# Side-chain swaps in a minibinder against a bacterial DUF309 protein

The target is a bacterial DUF309 domain-containing protein.

Target sequence: MRHEDLQRGIAFFNHGEFLKCHDYFEELIPLVSGQDAEFLHGLIELAAACYHLKQGNVFGARYLLTSAIDLFTPCRPSYQGFDIEGLLAQIERCRLLTDGLEDDEDIGFDESHLPQIHRK

Starting binder: MTKEEKKEVKKELREEAQAELDKGVAEVEKEAEEKGLTKVETAFLPYIVVEAVSDELMRRLKAVN

Backbone model:
Amino acid sequence: MRHEDLQRGIAFFNHGEFLKCHDYFEELIPLVSGQDAEFLHGLIELAAACYHLKQGNVFGARYLLTSAIDLFTPCRPSYQGFDIEGLLAQIERCRLLTDGLEDDEDIGFDESHLPQIHRK
Amino acid sequence: MTKEEKKEVKKELREEAQAELDKGVAEVEKEAEEKGLTKVETAFLPYIVVEAVSDELMRRLKAVN
Repeated sequence: MRHEDLQRGIAFFNHGEFLKCHDYFEELIPLVSGQDAEFLHGLIELAAACYHLKQGNVFGARYLLTSAIDLFTPCRPSYQGFDIEGLLAQIERCRLLTDGLEDDEDIGFDESHLPQIHRK
Repeated sequence: MTKEEKKEVKKELREEAQAELDKGVAEVEKEAEEKGLTKVETAFLPYIVVEAVSDELMRRLKAVN
């Protein structure tokens, strides 16, 4: 996997363009294998989770956050120059915040609480 | 219905949705494996299930209110 392609998709994520991030990496999935493919799956699911959180869909987001944690765990502490340990900590905080949210209520889920993918 | 009764019905709906989600994801993953599809070919199948189950749950929760 080209590092430039990874950086571009992650830039979509970090700018809050979660659907663009999701679609971008979905197109890359057929071109990668092994750990790279699992890492991209984690990014796709995390982007989908963040999209759902912004839409107030906490139920769907919880599943995707948990699944993304499982996919990123083997990538610790860093992968392709990105800080995965820090990312996992942010995802876990995000998941804990969803534990206090319920139902179809408007959630005050602030975009500032969403993960950011940092370089190591 | 009282507020407490509504909360209990909503809790039951969420538990049912969780079970439906777990079953649906397992079914699509099993079917993909049986058809010999790669992880690449099935990357987004689980969260299509999540989106469908979640949309139905949101509709049902609103009906309780």

All structures and outcomes here come from computation, and none has been measured in the lab.

## The first turns of binder helix 2

The first variant, V40I, leaves predicted binding about where it was. The binder's V40 only grazes target I29 and V32, while the longer isoleucine rests against S33 and A37. The extra contact brings no clear benefit, so the starting design remains the reference.

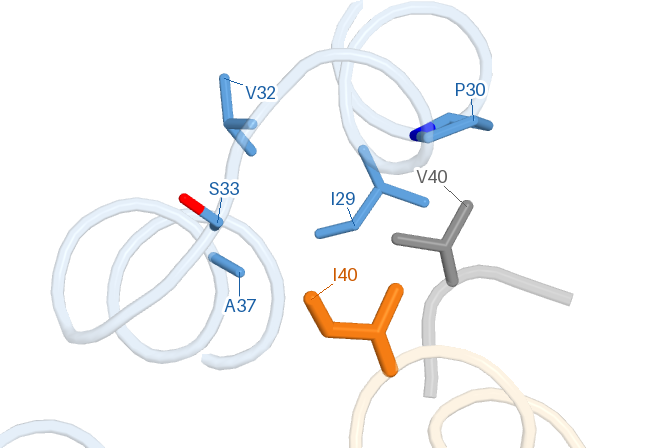
V40I near target I29, V32, S33 and A37, with the old side chain in gray, the new one in orange and target residues in blue. Only one of the repeated predictions is pictured each time, with dashes for its possible hydrogen bonds; the text counts only contacts that most of the models share.

F44R also comes out level in the prediction and is not kept. The phenylalanine just brushes target E26. Arginine could pair with that acid, but this model is too uncertain to show whether it does.

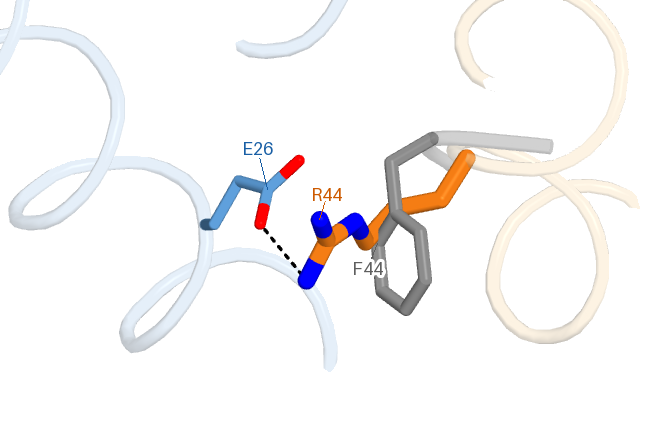
F44R beside target E26.

With K39R, the modelled interaction is essentially unchanged. The lysine skims target E38, whereas the arginine lies against L71. Binder Y47 also picks up target A48, but the reference stays.

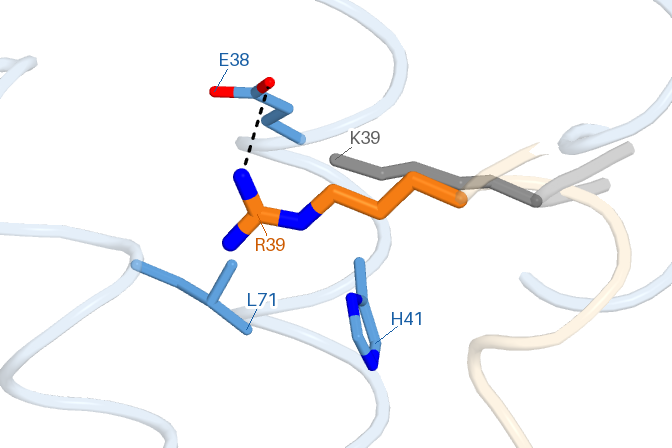
K39R with target E38, H41 and L71.

## The target's acidic loop and the patch around E26

R14N/V40I is predicted to impair binding and is dropped. R14, on binder helix 1, forms salt bridges with target E102 and D103, which neutral asparagine cannot do. The variant has no reliable placement, but V40I alone made little difference, so the lost charge is the likelier cause.

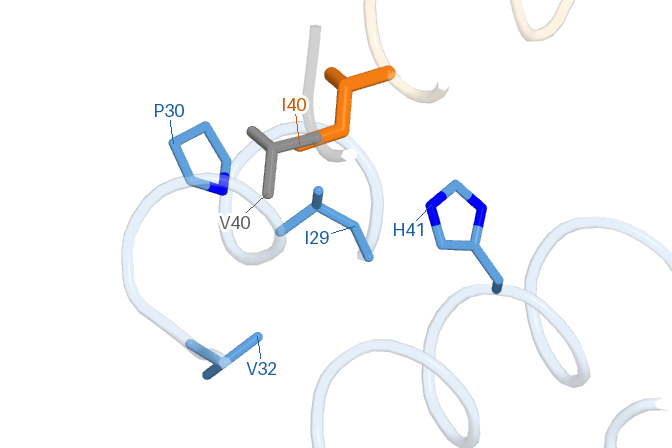
The V40I swap of R14N/V40I, with target I29, P30, V32 and H41.

Combining V40I/F44R gives no real change in the prediction. This time the binder's R44 does form a salt bridge with target E26, and I40 settles against I29 and P30. These contacts look sensible, yet they don't displace the reference.

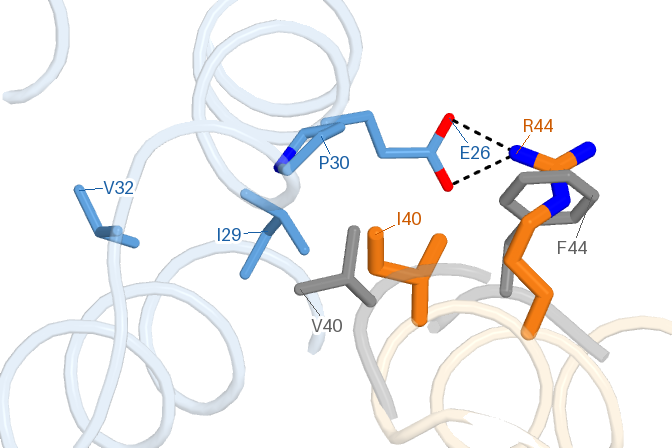
V40I/F44R with target E26, I29, P30 and V32.

L61A comes out behind in the prediction and is discarded. Near the end of binder helix 2, the leucine leans on target D103 and D104. Alanine is probably too short to cover that stretch, although the model cannot place the variant with confidence.

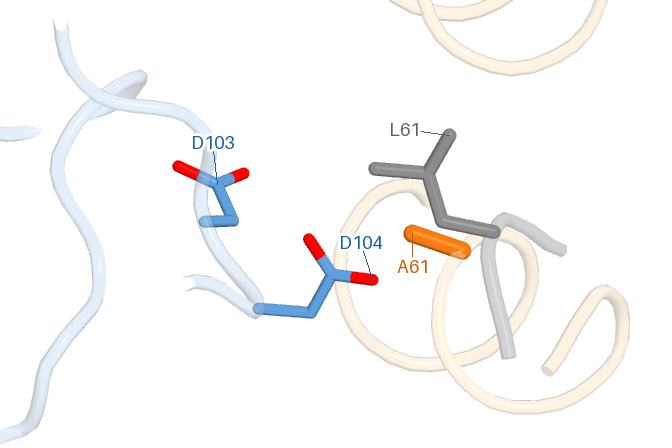
L61A next to target D103 and D104.

The modelled interaction gets stronger with A43Y/F44R. Where the binder's A43 hardly reached target H41, the tyrosine lies against both H41 and I29, and R44 again pairs with E26. Since F44R alone was neutral, the ring's added surface plausibly matters, but A43Y is not tested alone and the two may cooperate. This becomes the reference.

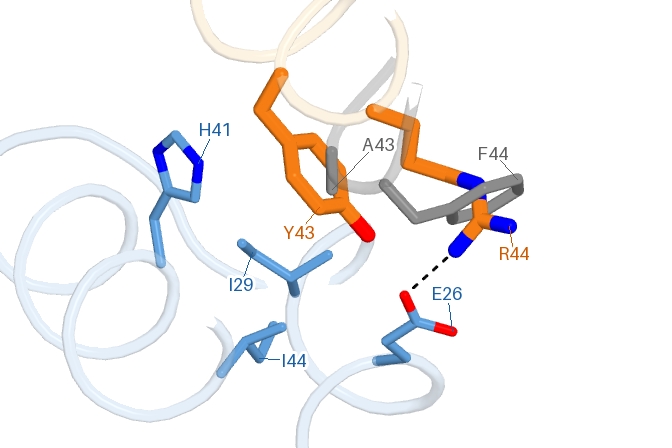
A43Y/F44R among target E26, I29, H41 and I44.

R14P/Y43I falls far behind in the prediction and is not carried forward. Binder R14 loses the means to make its salt bridge and backbone hydrogen bond with target D103, and proline tends to disrupt a helix. Isoleucine also removes the ring that covered target I29 and H41. With no trustworthy pose, either swap could be responsible.

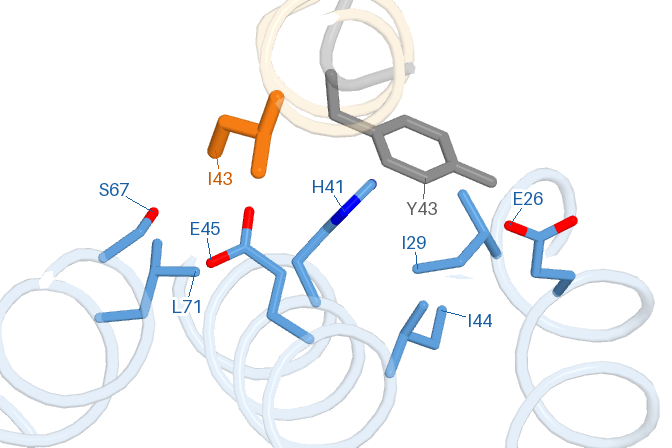
The Y43I swap of R14P/Y43I, with target residues including I29, H41, I44 and L71.

## Both binder helices and the surface around F59 and Y63

A19K/I48L has little effect on predicted binding, so the reference holds. Neither binder position keeps a steady hold on the target, before or after. Binder R14 and L61 let go of target D103 here at no evident cost, a reason not to overrate those contacts.

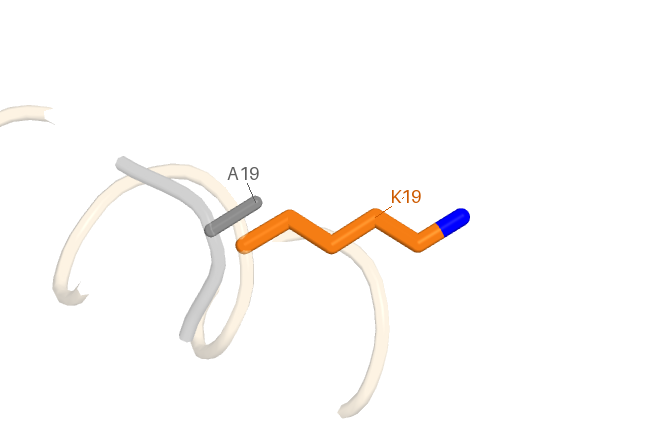
The A19K swap of A19K/I48L, with no target residue near enough to draw.

E41A/V50A is predicted to improve binding by a large margin and becomes the new reference. Binder position 41 has no stable target contact either way, and A50 touches target Y63 just as the valine did. The changes are nearby: binder Y43 moves from target I29 to E38 and L71, and Y47 gains H41 while easing off H22 and A48. A smaller residue at 50 may let the helix reseat, and removing a glutamate may reduce repulsion from this acidic target, but the two effects can't be separated.

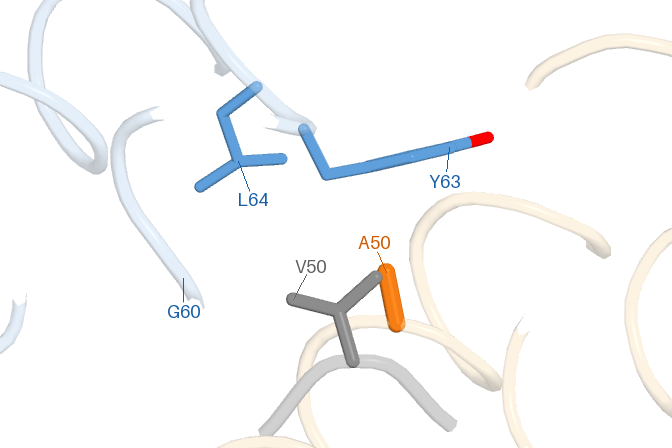
The V50A swap of E41A/V50A, with target G60, Y63 and L64.

Q18Y makes the modelled interaction much weaker and is rejected. The glutamine on binder helix 1 lies against target F59, alongside binder A17 and L21. Aromatic stacking might seem attractive, but no dependable pose emerges, perhaps because a rigid ring does not fit this occupied spot.

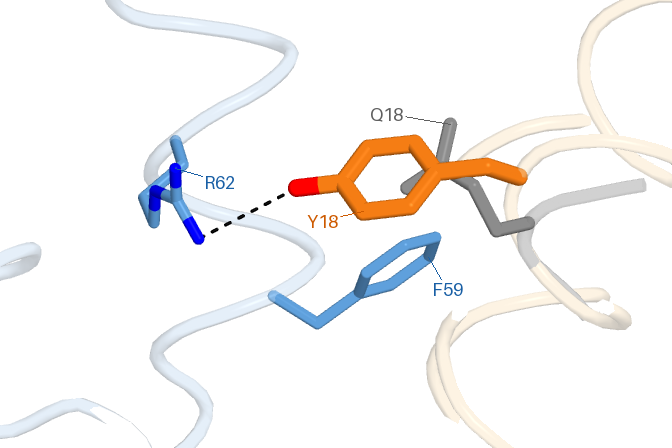
Q18Y near target F59 and R62.

## The middle of binder helix 2

R44M/Y47A is predicted to impair binding, and the reference stands. Methionine still touches target H41 but loses the arginine's hydrogen bond to it and the salt bridge to E26. Binder Y47 had a hydrogen bond to target H22 and lay against H41, E45 and L64, whereas alanine only grazes the surface. New contacts from binder V40, Y43 and P46 apparently don't make up for this.

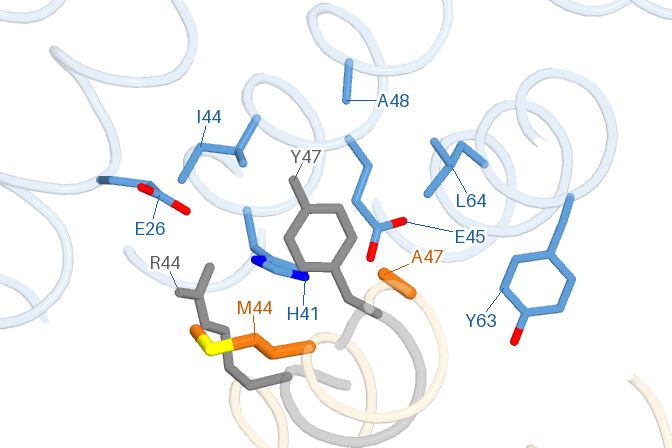
R44M/Y47A with target residues including E26, H41, E45 and L64.

Y43A/R44F, which restores both starting residues, comes out far behind in the prediction. Binder A43 keeps contact with target H41, including the backbone hydrogen bond, but loses the ring's reach to E38 and L71. F44 cannot pair with target E26 and scarcely meets H41, and binder K39 loses its salt bridge to E38. This supports Y43 and R44 as a pair, and both stay.

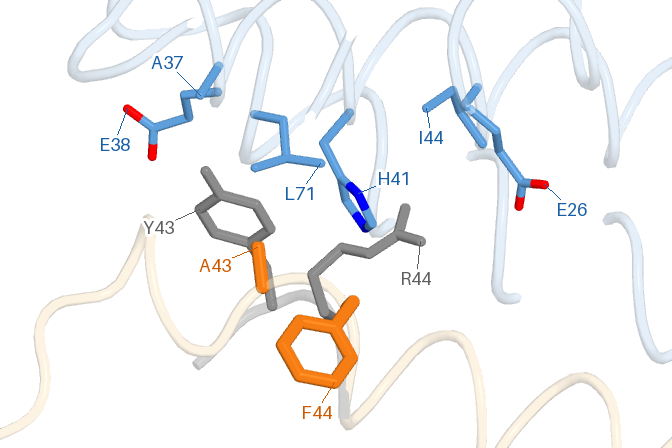
Y43A/R44F with target E26, E38, H41 and L71.

With R44S/Y47M, the modelled interaction gets far weaker, so it too is set aside. Serine makes no lasting contact where the arginine held target E26 and H41. Methionine reaches target I44 and E45 but lacks the tyrosine's hydroxyl for H22. Both variants that replace this binder pair lose its polar contacts, which suggests those matter, though neither shows which position counts more.

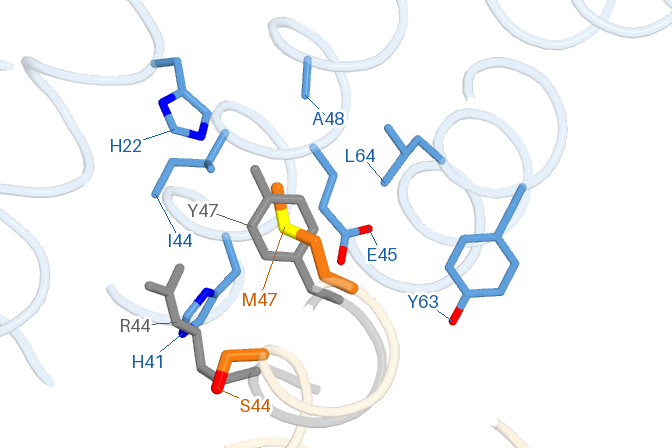
R44S/Y47M with target residues including H22, H41, I44 and E45.

For S54H, the prediction is a large loss of binding, and the serine stays. In the reference, binder S54 hydrogen-bonds to target N57 and tucks against F59. The variant's placement is uncertain, but a histidine ring is probably too bulky for such close quarters.

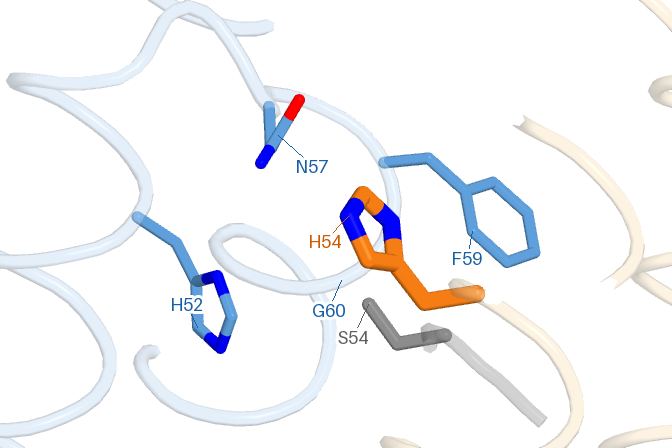
S54H with target H52, N57, F59 and G60.

P46K comes out far ahead in the prediction and is kept. Proline and lysine both only brush target Y63, so direct contact doesn't explain it. Nearby, binder V40 gains target A37 and E38, Y43 trades its side-chain contacts with E38 and H41 for D70, and K39 loses its salt bridge to E38. Removing a mid-helix proline may let helix 2 sit better, and a positive charge may suit the acidic surface.

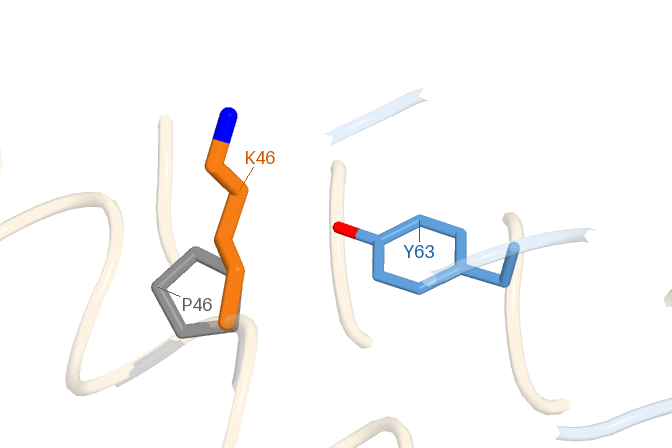
P46K beside target Y63.

## The whole interface

The best design carries E41A/A43Y/F44R/P46K/V50A. Its modelled interface is confident, and it is predicted to bind far better than the start.

Final binder: MTKEEKKEVKKELREEAQAELDKGVAEVEKEAEEKGLTKVATYRLKYIVAEAVSDELMRRLKAVN

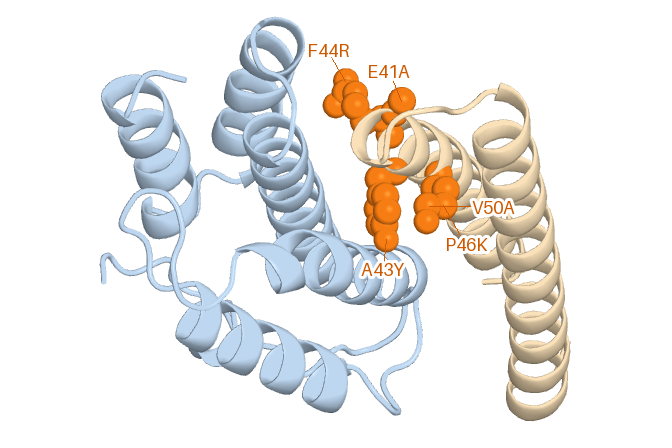
The final complex, with the target in pale blue, the binder in pale orange and the changed side chains as orange spheres.

The predictions favor a binder that lays large side chains from helix 2 around target H41. That means a tyrosine at binder 43 reaching D70 and L71, an arginine at 44 pairing with E26 and hydrogen-bonding to H41, and a tyrosine at 47 hydrogen-bonding to H22 while covering I44, A48 and L64. The evidence for these comes from paired swaps, so they are best kept together.

Around target F59 and Y63, the models favor a snug, mostly nonpolar face made of binder A17, Q18, L21, V25, A50, V53 and L57, with a small polar S54 for target N57. Lysine is preferred to proline at binder 46, and alanines at 41 and 50 are favored as a pair. Near the acidic loop, keeping R14 and L61 is the safer choice, although in the final model it is binder K10 and M58 that meet target E105 and D103.

The predictions argue against rings at binder 18 or 54, shortening L61, and stripping the large side chains from 43, 44 and 47. Conservative swaps at 39 and 40 offer little on their own.